Mutations of a minibinder against bacterial dihydrofolate reductase

This site on bacterial dihydrofolate reductase poses a problem of mixed chemistry. Its helices and loops set hydrophobic side chains among charged residues, histidines and backbone groups, so a binder has to cover nonpolar surface while compensating polar atoms for the water they lose.

Target sequence: MDKLTISIIAAIGSNRELGKDNKLLWHIPEDLKRFKELTLNHPVIMGRKTFESIGHVLHGRTNIVVTRDKNYQMEGCLVAHSLEDAIKLAKGMPAGAESGSAIVGKEIFIIGGGQIYQQAINIADKLYLTVVKGKYEADTFFPDYSRFKTIISQKTYEDNRYDCTFLELKV

Starting minibinder, 69 residues: MSPYDEFGLDRYELAAGVYRVSKKAKDEEEFVELLFEWKRRKLKEDGIEASDEAIYENAQQIGELHYLQ

Predicted starting complex, target first:
């Protein structure tokens, strides 16, 4: 069996803020481009609320939605009823439904939300963070990620609205 | 506010419609045109009043997000 890399990708504030009232806190086009570049041609796993916040199936990626609702269906997505089952589905699928390519060098991306991140933080191999400088009002927070001690990459980004650090971390 | 919340369409039907349009469209320009036509028809079927201008602007916003992400 080929080794599967389980990666988490998230945007957070300085105090690990994720969201408020089931909405993302930031719209940062450069972060969205980075997200796409990293996840394109890979399976993505998300909770139902995160899918609803995104609003559409992410092109070029196998979309797996985790929900306890046994009747939930969404055209263009696979549905799993636990994170564990979602990971099993990701292992058996091509990297992206529209790519048509065989699975190679398998990396899967857990893209949120807070409950899914909480479950994933202790099993993930890599962490891709966008840290948006500042304090933000939030009711949802990213889990403690102190176990990811090795910085693979760090790059700053600044535009008219936001000052960000793009981090790649591993255990 | 997400452009997916505008007009009060059922979010699951909207996501499915966007998906189907995305499979047909060859680029963002065609995506916006096809999504506009799909949304105009769907809003009419659901009895939701909206001007063509508002529907088209909304389709542009969705297209931007879809192709950026």
């Amino acid at each position: 069996m080929d080794k599967l890399t389980i990666s988490i990708i998230a945007a957070i504030g300085s105090n690990r803020e994720l969201g408020k009232d089931n909405k993302l806190l930031w719209h940062i086009p450069e972060d969205l481009k980075r997200f796409k570049e990293l996840t394109l041609n890979h399976p993505v796993i998300m909770g139902r609320k995160t899918f609803e916040s995104i609003g559409h199936v992410l092109h070029g990626r196998t979309n797996i939605v985790v929900t306890r609702d046994k009747n939930y269906q969404m055209e263009g997505c696979l549905v799993a009823h636990s994170l564990e089952d979602a990971i099993k589905l990701a292992k058996g699928m091509p990297a992206g439904a529209e790519s048509g390519s065989a699975i190679v060098g398998k990396e899967i991306f857990i893209i949120g939300g807070g409950q899914i991140y909480q479950q994933a933080i202790n099993i993930a191999d890599k962490l891709y963070l966008t840290v948006v400088k500042g304090k933000y009002e939030a009711d949802t927070f990213f889990p403690d990620y102190s176990r990811f001690k090795t910085i693979i990459s760090q790059k700053t980004y600044e535009d008219n609205r936001y000052d960000c650090t793009f981090l790649e971390l591993k255990v | 506010m997400s452009p997916y919340d505008e007009f009060g369409l059922d979010r699951y039907e909207l996501a499915a419609g966007v998906y189907r349009v995305s499979k047909k469209a060859k680029d963002e320009e065609e995506f916006v045109e096809l999504l506009f036509e799909w949304k105009r028809r769907k809003l009419k079927e659901d009895g939701i009043e909206a001007s063509d201008e508002a529907i088209y602007e909304n389709a542009q916003q969705i297209g931007e997000l879809h192709y950026l992400q």

All structures were predicted, and each outcome came from comparing modelled interfaces, with nothing measured. Every candidate was made from the parent, meaning the best design at that point, and compared with it. Mutations always refer to the binder.

1. Arg11 to Ile and Tyr12 to Leu, both in helix 1, were predicted to diminish binding greatly. In the parent, Arg11 hydrogen-bonded to the backbone of target Glu52, and Tyr12 lay against target Met74. The candidate could not be placed reliably on the target. Isoleucine has no side-chain donor to replace arginine's, which may have mattered, but the two effects were not separated.

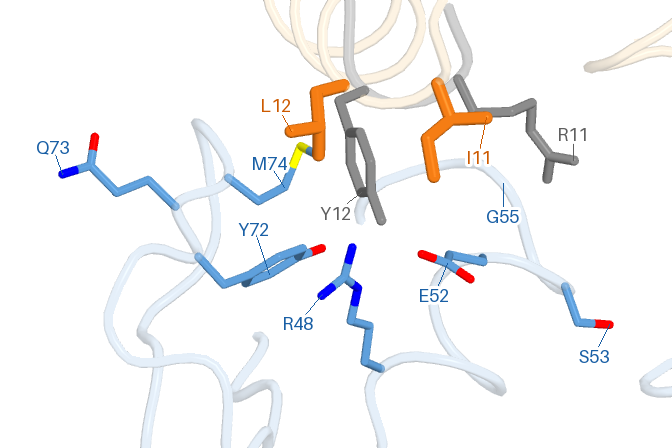
Arg11 to Ile and Tyr12 to Leu, overlaid on the parent's pose near target Glu52 and Met74, with old side chains gray, new ones orange and target residues blue. These views use one predicted model apiece and draw its polar contacts as dashes; the text goes by what most predictions agree on, which may be fewer bonds.

2. Tyr56 to Leu, in helix 3, was predicted to be neutral. Neither side chain made a lasting contact with the target, consistent with a position outside the interface. The parent stayed unchanged.

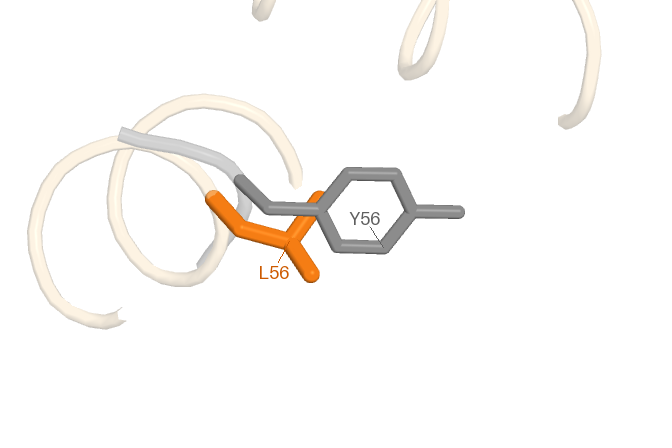
Tyr56 to Leu, with no target residue near enough to draw.

3. With Tyr4 to Gln, in the N-terminal loop, the candidate was predicted to bind worse. Tyrosine had rested on target Gly55 and His56 and hydrogen-bonded to the histidine, whereas the candidate had no dependable pose. Glutamine can also form hydrogen bonds, so the ring's reach and flat surface were probably what it lacked.

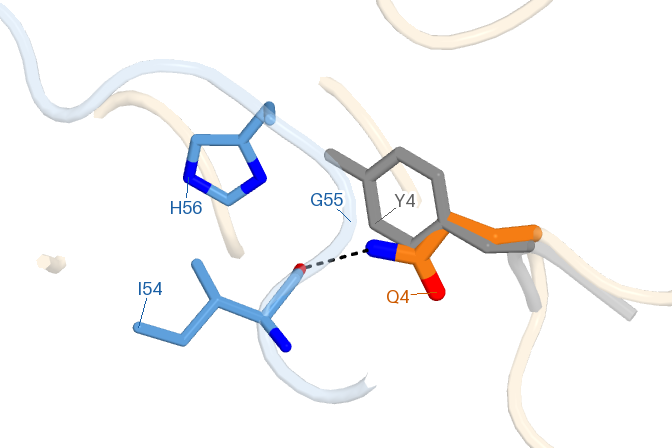
Tyr4 to Gln beside target Ile54, Gly55 and His56.

4. Arg20 to Tyr, in helix 1, gave a large predicted loss. The arginine had lain alongside target Glu75 in a salt bridge, and without it the binder's placement became uncertain. A neutral phenol cannot supply that charge pairing, which likely explained the result.

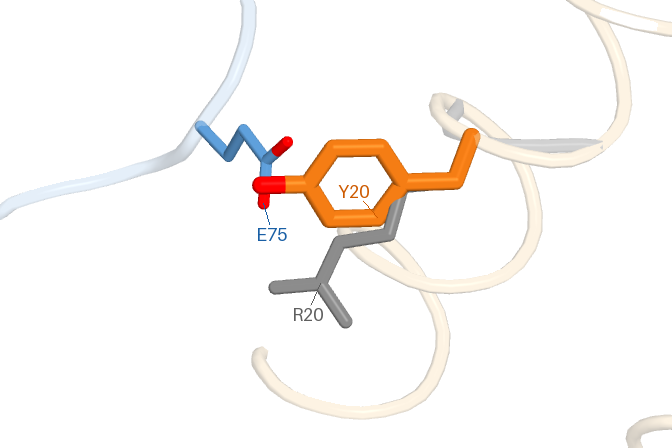
Arg20 to Tyr, superimposed on the parent's pose next to target Glu75.

5. Leu65 to Ala, in helix 3, ranked far lower. Leucine had only grazed target His27 and His56, yet the candidate found no well-defined pose. Such light contacts did not explain the loss; leucine may have supported the binder's own fold.

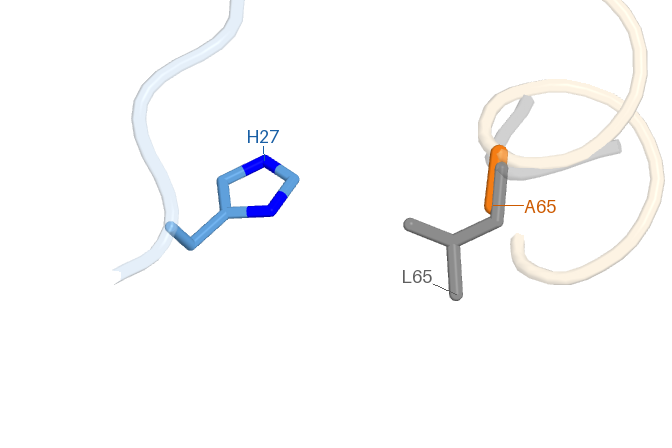
Leu65 to Ala, overlaid on the parent's pose near target His27.

6. Ala16 to Leu with Val18 to Leu, in helix 1, was predicted to be strongly deleterious. Ala16 had brushed target Met74 and Glu75, and Val18 had just reached target His56. No trustworthy complex emerged. Either larger side chain might have crowded its surroundings, but neither could be singled out.

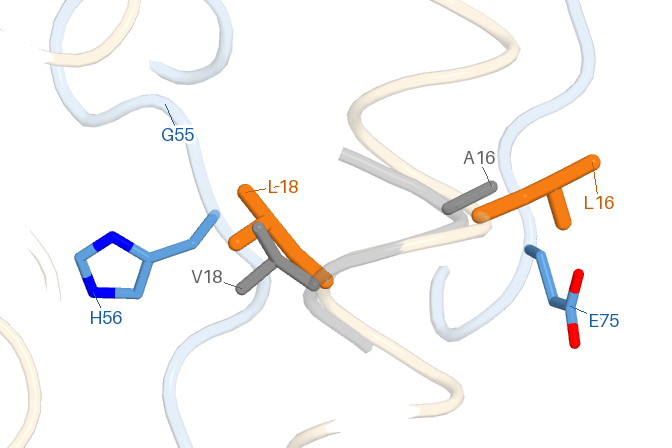
Ala16 to Leu and Val18 to Leu, laid onto the parent's pose with target Gly55, His56 and Glu75.

7. Leu65 to Asp was predicted to bind far worse. Leucine's marginal contacts with target His27 and His56 again gave way to an unreliable pose. Since both a small residue and a charged one fared poorly, this position seemed to need hydrophobic bulk, for reasons the interface did not reveal.

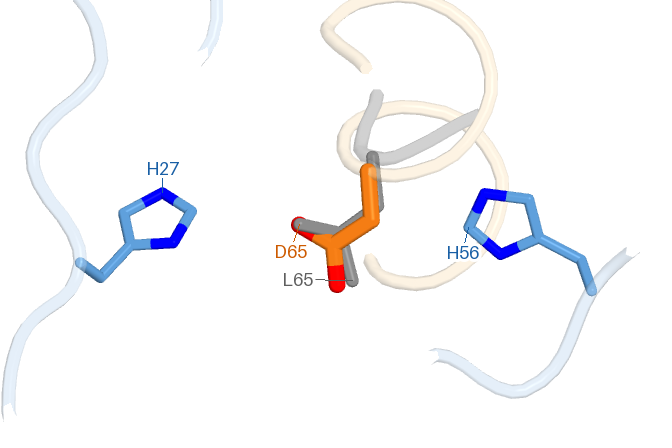
Leu65 to Asp near target His27 and His56.

8. Ala16 to Gln, still on the starting design, was predicted to boost binding. Where alanine had scarcely reached target Met74 and Glu75, glutamine settled against both and hydrogen-bonded to the Glu75 backbone. Its length apparently bridged the gap, bringing an amide to the polar edge of the loop. This candidate became the parent.

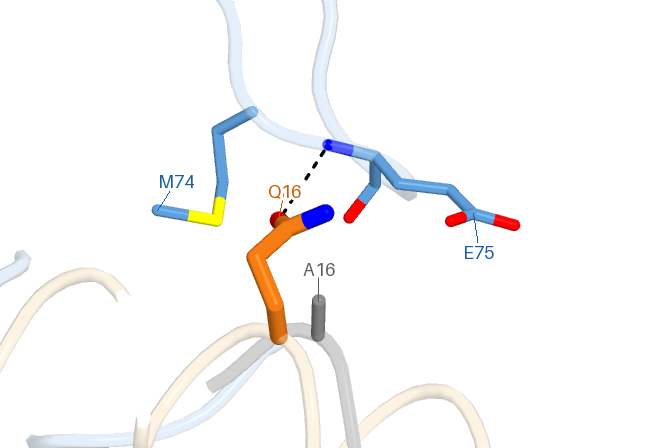
Ala16 to Gln with target Met74 and Glu75.

9. Tyr12 to His and Ala15 to Ile, in helix 1, brought a large predicted gain. In the parent, Tyr12 touched target Tyr72, Gln73 and Met74 and hydrogen-bonded to the Gln73 backbone. Histidine kept all of this except the packing against Gln73. Ile15 retained alanine's contacts with target Phe51 and Met74 and added Glu52 and Gly55, while binder Arg11 came to rest against Glu52. Fuller coverage of the hydrophobic patch by isoleucine was a plausible cause, although neither mutation was tested alone. Both were carried forward.

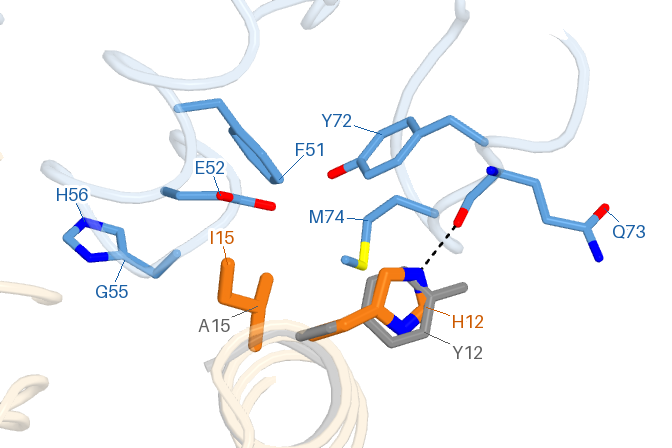
Tyr12 to His and Ala15 to Ile among target Phe51, Glu52, Gly55, Tyr72, Gln73 and Met74.

10. Arg11 to Phe ranked far below the new parent. The ring still leaned on target Glu52 but could not make arginine's hydrogen bond to its backbone. Binder His12 also lost touch with target Tyr72, as did binder Ile15 with Glu52. Nonpolar contact alone appeared insufficient here.

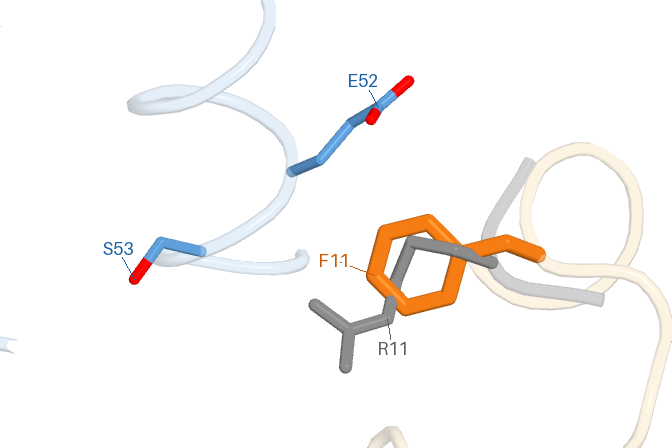
Arg11 to Phe beside target Glu52 and Ser53.

11. Ser2 to Asn, in the N-terminal loop, left predicted binding about the same. Serine had only skimmed target Ser53, while asparagine hydrogen-bonded to its backbone. Such a bond may do little more than replace one to water. The mutation was not adopted from this candidate.

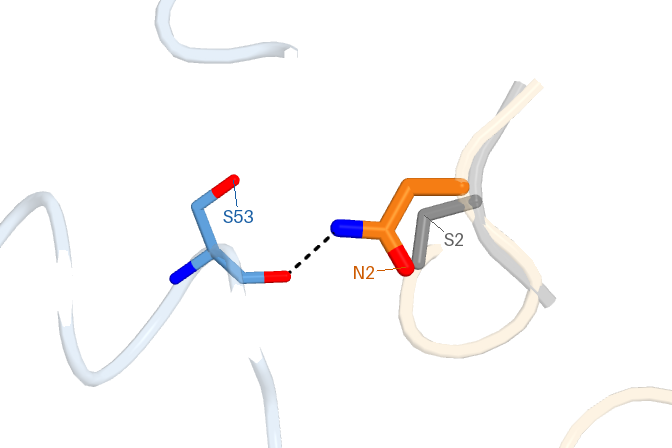
Ser2 to Asn next to target Ser53.

12. Leu68 to Met, in helix 3, was predicted to be neutral. Methionine preserved leucine's contacts with target Pro29 and Leu32 and extended to His27, while binder His12 lost its contact with target Tyr72. Either hydrophobic side chain seemed to suit this patch, and leucine was retained.

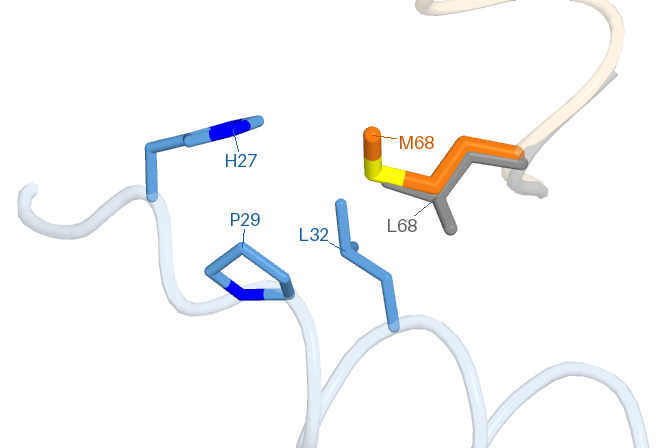
Leu68 to Met with target His27, Pro29 and Leu32.

13. Ser2 to Asn together with His66 to Tyr, in helix 3, was predicted to be beneficial. Asn2 again bonded to the backbone of target Ser53. Tyr66 maintained histidine's contact with target His56 and also reached His59, although binder His12 parted from target Tyr72. Because Asn2 alone had been neutral, the longer aromatic side chain probably drove the gain, by itself or in concert with Asn2. Both mutations entered the parent.

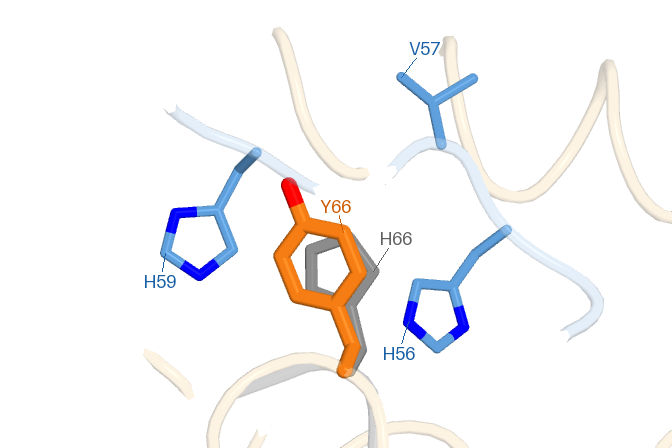
His66 to Tyr near target His56, Val57 and His59.

14. Tyr66 to Phe and Leu68 to Glu were predicted to diminish binding. Phenylalanine stayed on target His56 but no longer reached His59. Glutamate gave up leucine's close fit against target Pro29 and Leu32 for glancing contacts with Leu32 and Lys36, and binder Gln69 lost its packing against Leu32. Removing the hydroxyl or placing a charge on a nonpolar patch could each have contributed.

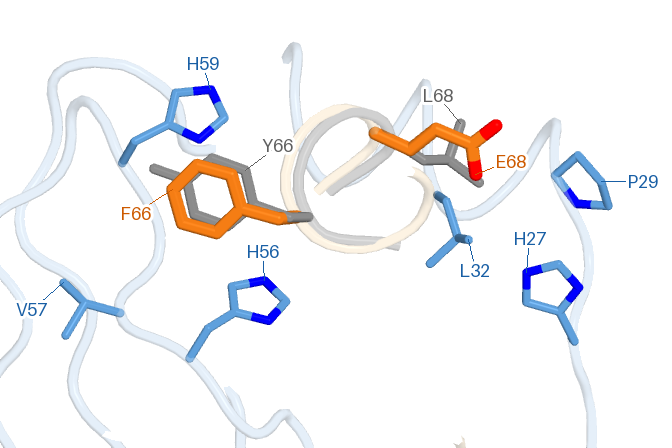
Tyr66 to Phe and Leu68 to Glu with target Pro29, Leu32, His56 and His59.

15. Tyr19 to Lys, in helix 1, produced a large predicted loss. Tyrosine had spanned target Val57, Glu75 and Gly76, whereas lysine met only Glu75. Binder Tyr4 picked up target Ile54, but the binder lost the His12 hydrogen bond to Gln73, the Arg20 salt bridge to Glu75 and the Tyr66 contact with His59. The ring seemed to seat the binder across two target loops, a role that another positive charge did not fill.

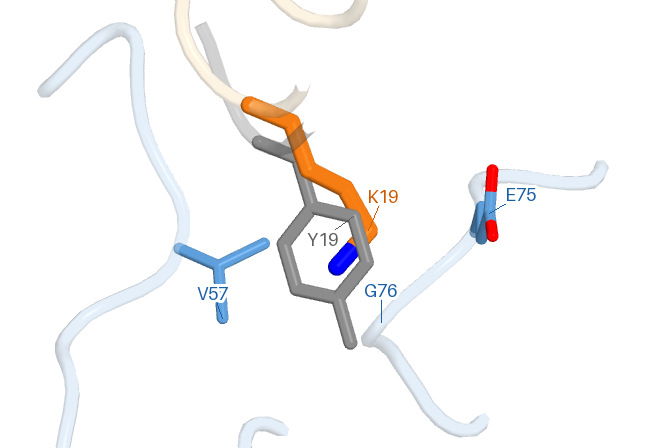
Tyr19 to Lys beside target Val57, Glu75 and Gly76.

16. Met1 to Tyr ranked about level with the parent. Neither residue engaged the target consistently, as might be expected at a chain end, and methionine stayed.

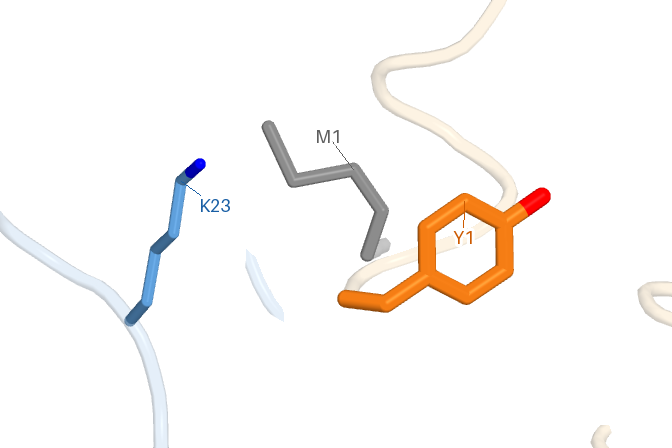
Met1 to Tyr with target Lys23.

17. Asn2 to Leu with Arg11 to Lys was predicted to bind worse. Leu2 lay against target Ser53 and Lys11 against target Glu52, but the hydrogen bonds to both backbones disappeared. Lysine's charge therefore did not reproduce the bonding of arginine's longer, forked side chain, though the loss could not be assigned to either mutation. The parent was kept.

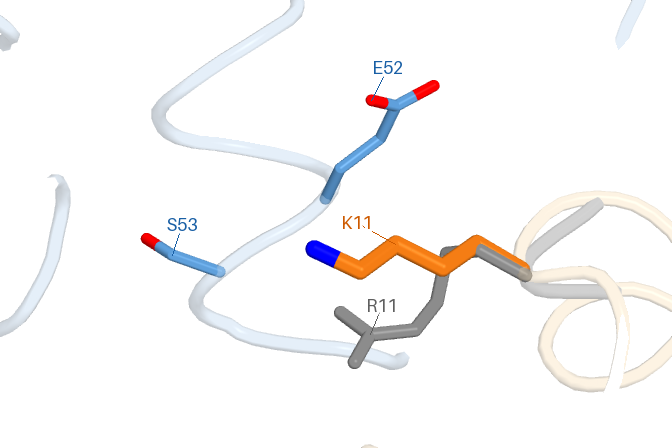
Arg11 to Lys near target Glu52 and Ser53.

Candidate 13 was the best design overall, carrying Ser2 to Asn, Tyr12 to His, Ala15 to Ile, Ala16 to Gln and His66 to Tyr. It was predicted to bind far better than the starting design, and its interface was modelled with confidence.

Final sequence: MNPYDEFGLDRHELIQGVYRVSKKAKDEEEFVELLFEWKRRKLKEDGIEASDEAIYENAQQIGELYYLQ

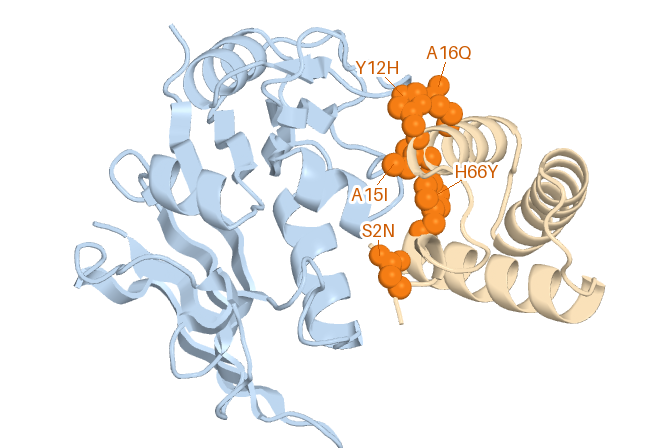
The whole final complex, with the target pale blue, the binder pale orange and side chains that differ from the start as orange spheres.

The predictions favored a binder whose helix 1 combined nonpolar coverage with well-placed polar groups. Ile15 covered target Phe51 and Met74, and aromatic Tyr19 bridged target Val57 and the Glu75 loop. Around them, Arg11, His12 and Gln16 hydrogen-bonded to the target backbone at Glu52, Gln73 and Glu75, respectively, while Arg20 paired with the charge of Glu75. The support for His12 and Ile15 applied to the pair.

Elsewhere, the models favored tyrosines at binder positions 4 and 66 against target His56, leucine at 65, and leucine or methionine at 68 against target Pro29 and Leu32. The backbones of binder Tyr67 and Gln69 bonded to target Lys36 and Arg61, though neither position was varied. The predictions argued against replacing the arginines at 11 and 20, removing the rings at 4 and 19, making position 65 small or charged and, less certainly, putting an acid at 68.